The binder, an antibody Fv, covers a patch of a DUF4351 domain-containing protein from Actinomycetes where two loops and their neighbouring helices present exposed backbone, hydrophobic side chains and several acidic groups. All structures and outcomes here are model predictions, and none has been checked by experiment.

Target: MQAGTYEWKSDFALKHIAEGEARGEAKLLLTVLETRGFTIDDDLRERITTCQDHEQLHTWARRATTAESLDEVLS

Starting design: VH: QVQLQESGAELMKPGASVKLSCKTSGYTFTDYGIEWLKQRPGHGLEWVGEIRPGIGFIKYNEKFKGRATFTADTSSNMAYMQLSSLTTEDSAIYYCARIDGKSPGSIVYWGQGTSVTVSS VL: DIVMTQSPSSLSVSAGEKVTLSCKSSQSLLLHLTGKNLLAWYQQKPGQAPKLLIYGASTRASGVPDRFTGSGSGTDFTLTISSVQAEDLAVYYCQNYYTLRYTFGAGTKLELK

Predicted starting complex, target first:
């Protein structure tokens, strides 16, 4: 196998691992929001589930534990 | 077709407790919360709180904390509100209602209301 | 809690007139991520449960006639009825659903002359 083929497979695997981690973080965030009593419409749910920013998802999750509004969480 | 059917009018004495019921149909009971609202003549609408039967979530308006109790029976699709230590200020129409899934917090489906009268 | 202030408290108009009802919130109702204002308007006819008219400040609920228009942003909102009809006799409420603790305005009573 050529070195370029090996590099392509490695990049592909890393991309899928990162996407899986973000999906897991988004699912946890949605659970926290729902447990706090928020209702997430389809548009907002899609925005959260497609977010690939790991630090953003963590920031939102921390805020979700105490916030009294969705904007306080997601700002 | 989503429907919320509330129990009939109640005539109560001060200091008593009342339990109001809300039978739901036309949707999956555990997928949405049930809002409870109070309406006194001349005082408009007041949110009492919410129960989410599917996740066991309950939130009360602080003004009703300690006097209002929400319960639900998922086998019968029934939500209940009990209000204790009644005073004449509790005389009102009480609604159960469900939010719209498209705009959470906006209340689309309302029961017909239950009149509670508290008099000595 | 967010205080919702409606004005006027009541008004009396002739059929066919345009009316504008005001609702002001004590803080912004804007959800910045989506650009939506989390405010609803309800109509309550005598002896009936409230009926949702407008959500998201400006989106008409299903089956609501075009003569009802919601507008505004942030803290200042209006409901406009372009040509009042007899069946519009009701009390109109605005509602915050920006926080987990819903609050309503005191209502505007619309009467026809």
């Amino acid at each position: 196998m050529q070195a370029g083929t090996y590099e392509w497979k490695s990049d592909f695997a890393l991309k899928h691992i990162a996407e899986g981690e973000a999906r897991g973080e988004a699912k946890l965030l949605l659970t926290v929001l729902e447990t706090r009593g928020f209702t997430i419409d389809d548009d907002l749910r899609e925005r959260i589930t497609t977010c690939q920013d790991h630090e953003q998802l963590h920031t939102w999750a921390r805020r979700a534990t105490t916030a009294e509004s969705l904007d306080e969480v997601l700002s | 077709q989503v429907q919320l059917q509330e129990s009939g009018a109640e005539l109560m004495k001060p200091g008593a407790s009342v339990k109001l019921s809300c039978k739901t149909s036309g949707y999956t009971f555990t997928d949405y919360g049930i809002e409870w609202l109070k309406q006194r003549p001349g005082h408009g609408l007041e949110w009492v709180g919410e129960i989410r039967p599917g996740i066991g979530f309950i939130k009360y308006n602080e003004k009703f904390k300690g006097r209002a109790t929400f319960t639900a029976d998922t086998s019968s699709n029934m939500a209940y509100m009990q209000l204790s230590s009644l005073t004449t200020e509790d005389s009102a129409i009480y609604y159960c209602a469900r939010i719209d899934g498209k705009s959470p917090g906006s209340i689309v489906y309302w029961g017909q209301g239950t009149s509670v009268t508290v008099s000595s | 809690d967010i205080v919702m202030t409606q004005s006027p408290s009541s008004l009396s108009v002739s059929a066919g007139e345009k009316v504008t009802l005001s609702c002001k919130s004590s803080q912004s109702l804007l959800l910045h991520l989506t650009g939506k204002n989390l405010l609803a308007w309800y109509q309550q006819k005598p002896g009936q449960a409230p009926k949702l008219l407008i959500y998201g400040a400006s989106t008409r609920a299903s089956g609501v006639p075009d003569r009802f228009t919601g507008s505004g942003s942030g803290t200042d909102f209006t409901l406009t009825i372009s040509s009042v009809q007899a069946e519009d006799l009701a009390v109109y409420y605005c509602q915050n659903y920006y926080t987990l603790r819903y609050t309503f305005g005191a209502g505007t009573k619309l009467e026809l002359k």

Residues are numbered sequentially along each chain, not by an antibody scheme. Binder residues are marked heavy or light, and the rest belong to the target. Each mutant is built on and compared with the current lead, initially the starting design.

## Mutant 1

What does light L30F+Y98N+T99R do? It comes out behind in the prediction. Light Tyr98 packed on Ser69 and Asp71 and hydrogen-bonded to Asp71, whereas the asparagine makes a backbone hydrogen bond with Leu70. Light Arg99 draws closer to Glu68 and Ser69, and light Phe30, like the leucine, only grazes Asp71. No single mutation can be blamed.

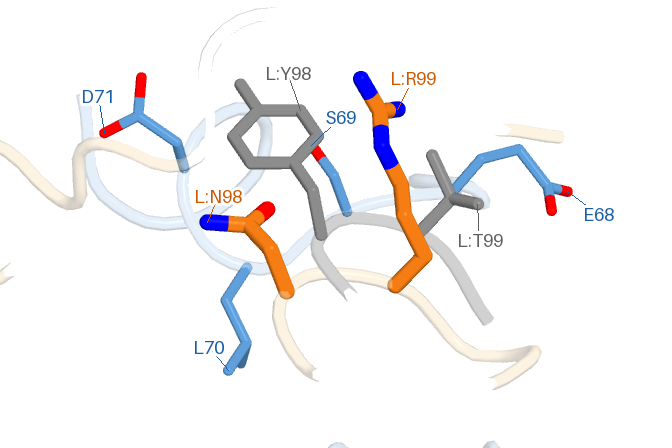
Light Y98N and T99R beside target Glu68 to Asp71, with old side chains gray, new ones orange and target residues blue. Only one of the repeated predictions is pictured each time, with dashes for its possible hydrogen bonds; only those that persist from model to model count as bonds in the text.

## Mutant 2

How does heavy F57L with light T34L+Y98N fare? Predicted binding is stronger, and this becomes the current lead. In CDR-L1, light Thr34 hardly reached Asp43, Leu44 and Arg47, but leucine packs on all three. Heavy Leu57 gives up the phenylalanine's packing on Arg36 and Gly37, and light Asn98 keeps only faint contact, while light Tyr102 gains a hydrogen bond to Thr39. Better filling by light Leu34 is a plausible cause, though it is not isolated.

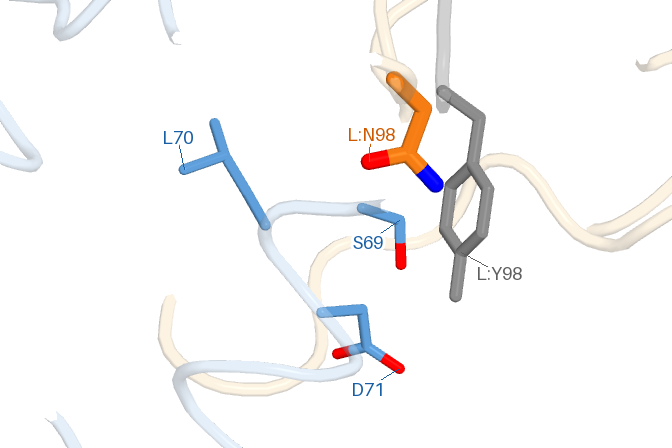
Light Y98N beside target Ser69, Leu70 and Asp71.

## Mutant 3

What follows from heavy I55F+G101L with light L31Y? The modelled interaction gets weaker, so the lead stays. Heavy Phe55 packs on Glu34, heavy Leu101 brushes Thr39 to Asp42, and light Tyr31 adds Leu44 to the leucine's contacts with Leu70, Asp71 and Leu74. However, light Leu33 loses its backbone hydrogen bond to Arg47, suggesting that the added bulk disturbs CDR-L1.

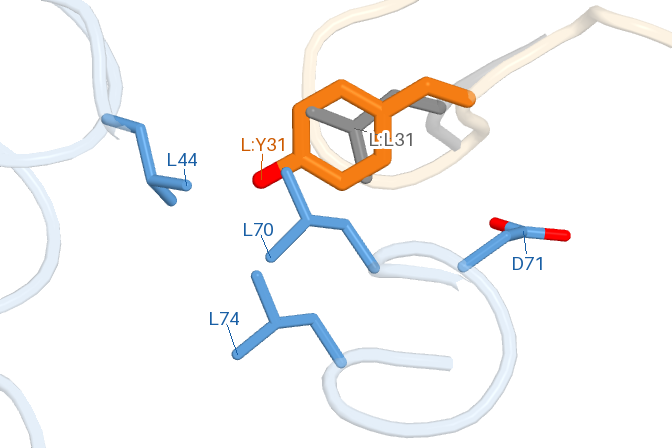
Light L31Y among target Leu44, Leu70, Asp71 and Leu74.

## Mutant 4

What about heavy V108A, in CDR-H3? It is predicted to stabilize the complex and is carried forward. Neither valine nor alanine steadily touches the target. Elsewhere, light Lys36 gains packing on Asp43 and light Tyr102 loses its bond to Thr39. The contacts do not explain the gain, which may be indirect.

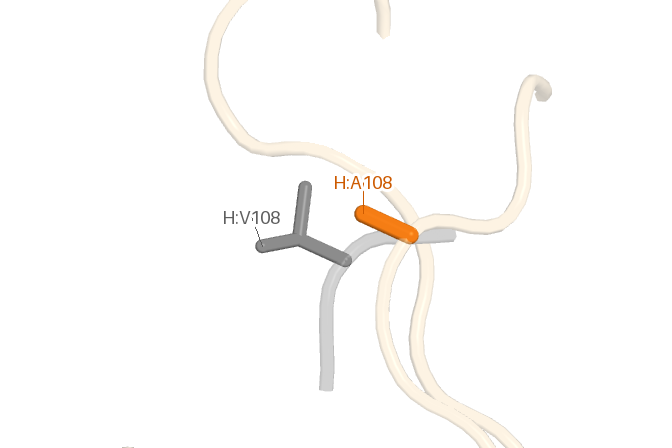
Heavy V108A, with no target residue close enough to draw.

## Mutant 5

Does heavy I99D change anything? Predicted binding is about the same, and the lead is retained. The isoleucine in CDR-H3 packed on Thr39, which aspartate scarcely reaches, so that contact seems to contribute little.

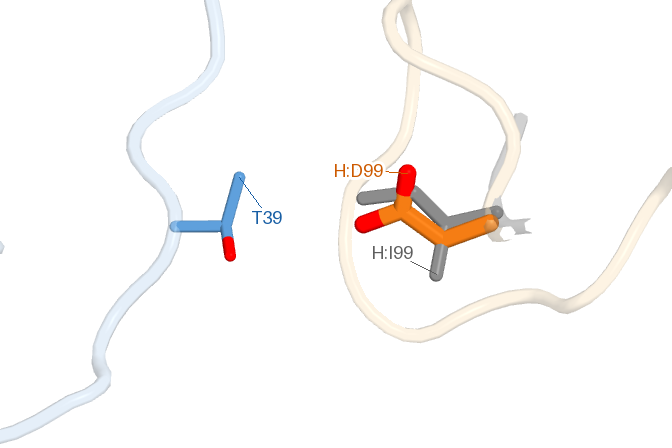
Heavy I99D beside target Thr39.

## Mutant 6

Where does heavy I99L with light L30Y+N98D land? Far behind in the prediction, with no reliable pose from which to read new contacts. In the lead, heavy Ile99 packs on Thr39, light Leu30 grazes Asp71 and light Asn98 bonds to the Leu70 backbone. An aspartate so near Asp71 could be repelled, but this is only an inference.

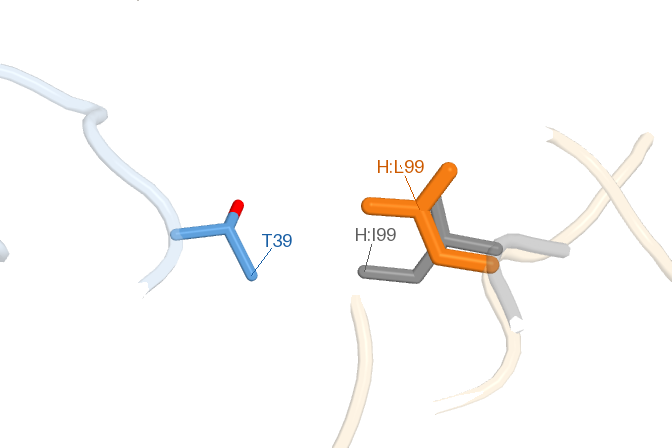
Heavy I99L beside target Thr39, with the mutant laid onto the earlier design's pose.

## Mutant 7

What happens with heavy I99T and light L34K? The modelled interaction gets much weaker. Light Lys34 trades the leucine's packing for a salt bridge with Asp41, and heavy Thr99 lets go of Thr39. The pose shifts, light Leu33 leaves Trp60, and light Lys36 loses its own bridge to Asp41. The two lysines may be competing for one acid.

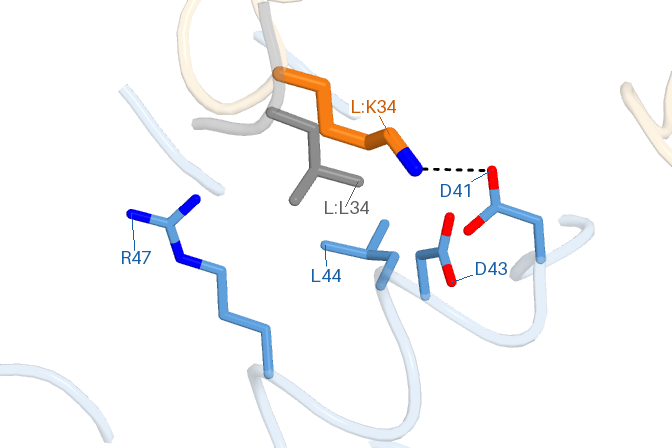
Light L34K near target Asp41, Asp43, Leu44 and Arg47.

## Mutant 8

How does the complex respond to heavy R52M? Predicted binding is far weaker. This CDR-H2 arginine packed on Gly37 and hydrogen-bonded to Thr39 and the backbone of Gly37 and Phe38. Methionine has no side-chain donors and makes no steady contact. A new salt bridge from light Arg101 to Glu68 does not compensate, so the arginine appears to be an anchor.

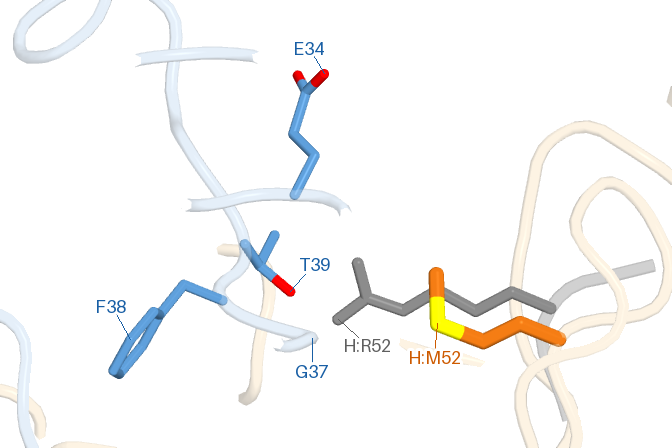
Heavy R52M near target Glu34, Gly37, Phe38 and Thr39.

## Mutant 9

What comes of heavy L57F with light H32K+L34T? It falls behind the current lead in the prediction. Heavy Phe57 packs on Thr35 to Gly37, but light Thr34 keeps only Leu44 of the leucine's partners. Light Lys32 retains a backbone hydrogen bond to Asp71 while losing the histidine's other bond and packing. Two mutations undo changes from mutant 2, so the lysine cannot be judged separately.

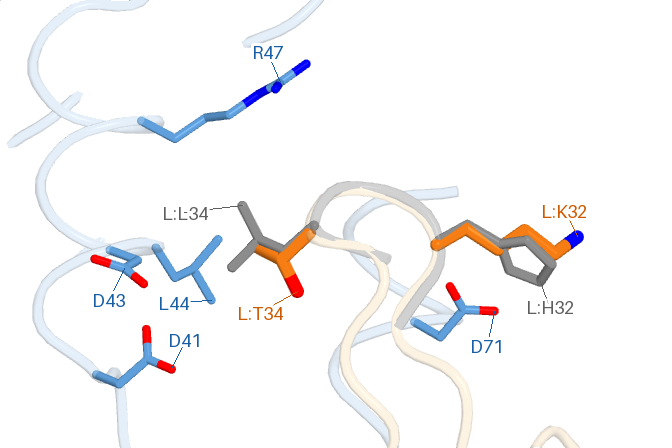
Light L34T and H32K near target Asp41, Asp43, Leu44, Arg47 and Asp71.

## Mutant 10

And heavy K59T with light L34V+N98F? Together they are predicted to destabilize the complex severely. Light Val34, like threonine, packs only on Leu44. Light Phe98 exchanges the backbone bond with Leu70 for packing on Ser69 and Asp71, and heavy Thr59 loses the lysine's faint touch on Arg36 and Gly37. A short, branched residue at light 34 may again be part of the cost.

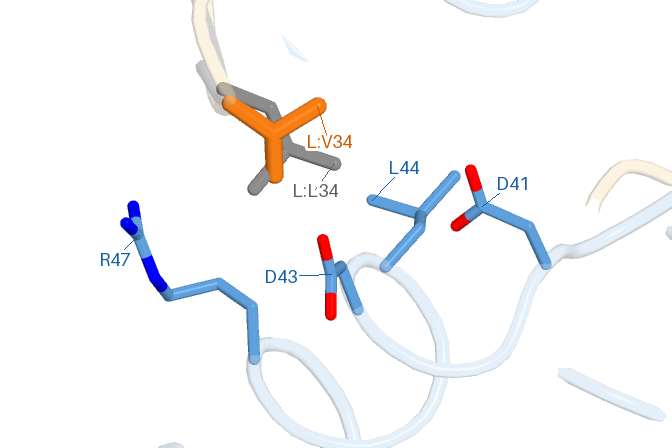
Light L34V near target Asp41, Asp43, Leu44 and Arg47.

## Mutant 11

What is the effect of heavy P104E with light L100I? Predicted binding is weaker. Heavy Pro104 packed on Thr39 and Asp41, while glutamate leaves Thr39 and puts a negative charge beside Asp41. In CDR-L3, light Leu100 packed on Arg36, Gly37, Phe38 and Glu68 and made a backbone hydrogen bond with Glu68. Isoleucine keeps only Gly37 and Phe38. Either mutation could be responsible.

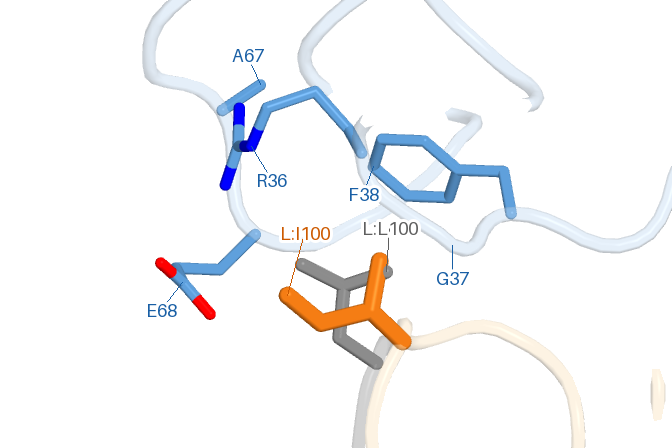
Light L100I near target Arg36 to Phe38, Ala67 and Glu68.

## Mutant 12

How does heavy L57T with light L33I+L100R compare? It comes out far behind in the prediction. Heavy Thr57 packs on Thr35, and light Ile33 preserves the leucine's contacts with Arg47, Trp60 and Leu74. Light Arg100 gains a salt bridge with Glu68 and a bond to the Arg36 backbone, but leaves Gly37 and brings its charge close to Arg36. Repulsion there may outweigh the new bonds.

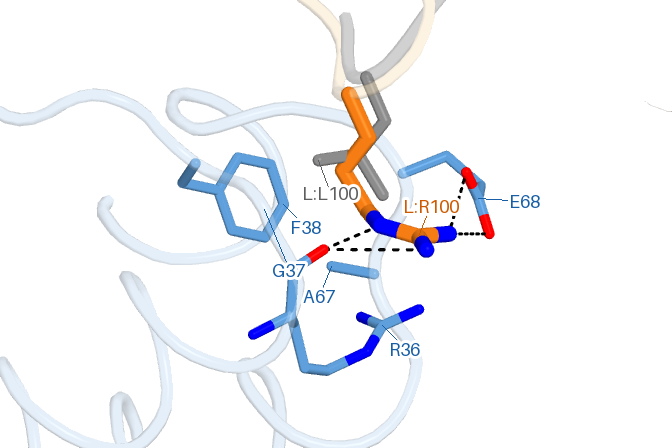
Light L100R near target Arg36 to Phe38, Ala67 and Glu68.

## Mutant 13

What does light L34F do alone? The modelled interaction gets far weaker. The ring leaves Asp43 and reaches Trp60 and Leu74, which light Leu33 already covers. Light Leu33 stops packing on Arg47, and light His32 loses a hydrogen bond and its packing with Asp71. Despite new contacts elsewhere, phenylalanine seems too large and probably displaces its neighbours.

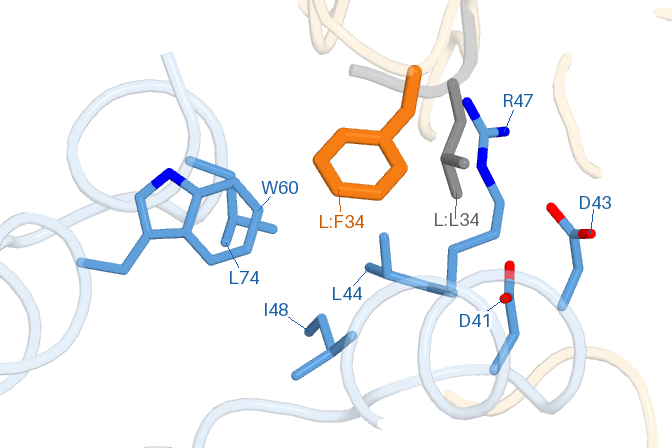
Light L34F among target Asp43, Leu44, Arg47, Trp60 and Leu74.

## Mutant 14

How does light L31H turn out? Predicted binding is much weaker, and the model cannot place the binder with confidence. The leucine packed on Leu70 and Asp71. A polar, flat ring presumably suits the hydrophobic Leu70 poorly, though there are no new contacts to confirm this.

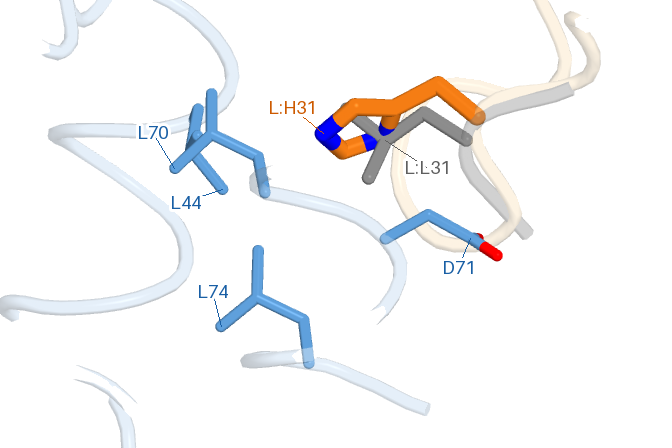
Light L31H near target Leu44, Leu70, Asp71 and Leu74.

## Mutant 15

What results from heavy K59R with light H32K? The pair comes out ahead in the prediction and becomes the current lead. Light Lys32 keeps the histidine's backbone bond and packing with Asp71, and turns the other hydrogen bond into a salt bridge. Heavy Arg59 packs on Gly37, which lysine only brushed. At Thr39, heavy Pro104 gains a backbone bond while heavy Arg52 and Ile99 lose contact. Charge pairing may help, but mutant 9 had the same lysine without the bridge, so context seems to matter.

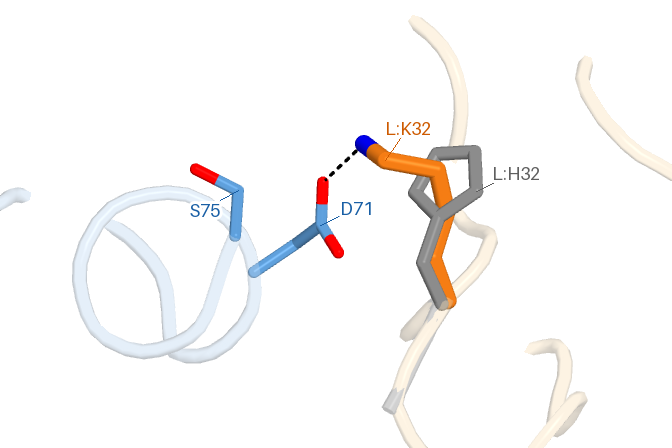
Light H32K beside target Asp71 and Ser75.

## Mutant 16

What about heavy L57F+R59K with light T99R? They are predicted to destabilize the complex. Heavy Phe57 packs on Arg36 and Gly37 in place of Thr35, and heavy Lys59 makes no steady contact. Light Arg99 packs on Glu68 and Ser69 and forms a salt bridge with Glu72, but neighbouring light Leu100 loses its backbone bond with Glu68, possibly a poor exchange.

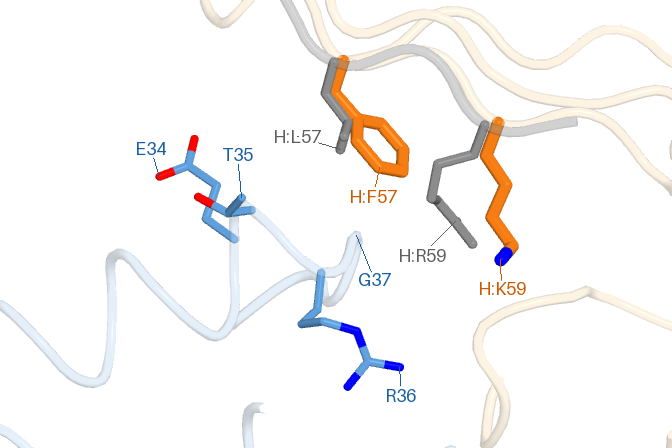
Heavy L57F and R59K near target Glu34 to Gly37.

## Mutant 17

Where does heavy R52E with light L100I leave the design? Predicted binding is far weaker, and no dependable pose emerges. Both original residues held the Gly37 and Phe38 loop. Glutamate cannot donate the arginine's hydrogen bonds, which fits the result with methionine, although the isoleucine may also contribute.

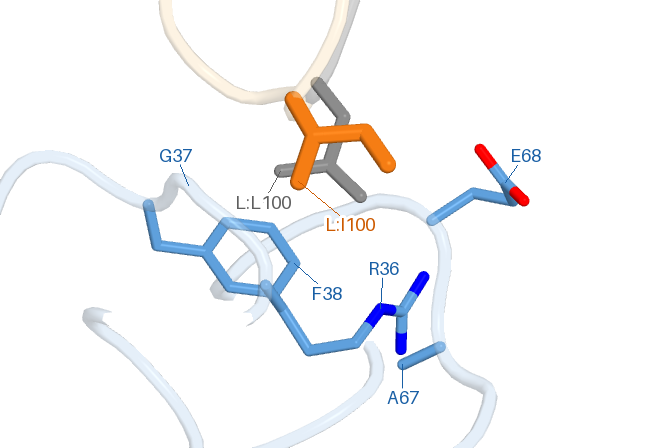
Light L100I near target Arg36 to Phe38, Ala67 and Glu68.

## Mutant 18

How does heavy K102N with light K32Y do? The modelled interaction gets weaker. Heavy 102 only skims Asp41 with either side chain. Light Tyr32 keeps the backbone bond to Asp71 but loses the lysine's packing and salt bridge, the likelier cause.

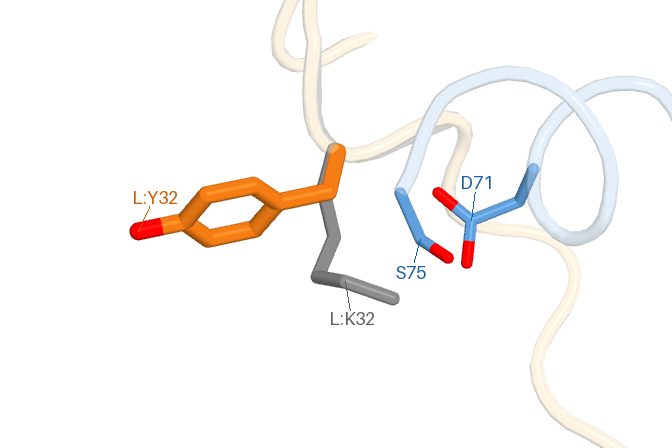
Light K32Y beside target Asp71 and Ser75.

## What the target wants

The best design is mutant 15, which carries heavy F57L+K59R+V108A and light H32K+T34L+Y98N. It comes out far ahead of the start in the prediction, with a confidently modelled interface.

Final design: VH: QVQLQESGAELMKPGASVKLSCKTSGYTFTDYGIEWLKQRPGHGLEWVGEIRPGIGLIRYNEKFKGRATFTADTSSNMAYMQLSSLTTEDSAIYYCARIDGKSPGSIAYWGQGTSVTVSS VL: DIVMTQSPSSLSVSAGEKVTLSCKSSQSLLLKLLGKNLLAWYQQKPGQAPKLLIYGASTRASGVPDRFTGSGSGTDFTLTISSVQAEDLAVYYCQNYNTLRYTFGAGTKLELK

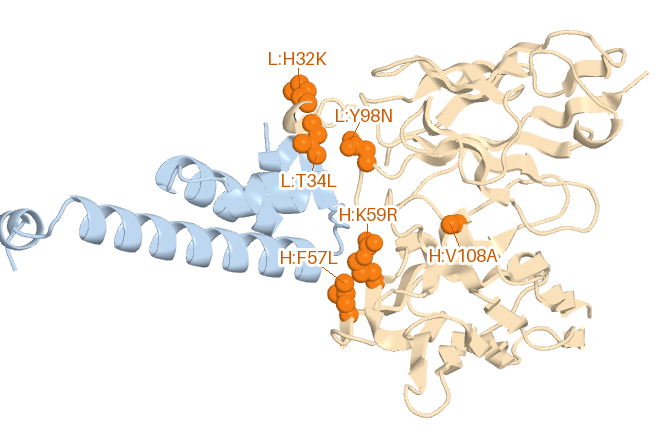
The whole final complex, with the target pale blue, the binder pale orange and side chains that differ from the start as orange spheres.

The predictions favor arginine at heavy 52, donating hydrogen bonds to the backbone of Gly37 and Phe38, with light Leu100 packing on the same loop and bonding to the Glu68 backbone. They favor leucines in CDR-L1: light 31 on Leu70, light 33 on Arg47, Trp60 and Leu74, and light 34 on Asp43 and Leu44. Positive charge appears useful where it has its own acidic partners, as light Lys32 has in Asp71 and light Lys36 in Asp41 and Asp43. Heavy Ala108 helps in the model without touching the target, while heavy Leu57, heavy Arg59 and light Asn98 are supported only in combination.

The predictions most clearly disfavor losing heavy Arg52, or placing histidine at light 31 or phenylalanine at light 34. Evidence from combined mutations also argues against short or charged residues at light 34, an acid beside Asp41 and an arginine beside Arg36. On this surface, extra contacts often bring no predicted gain when they disturb the bonds their neighbours already make.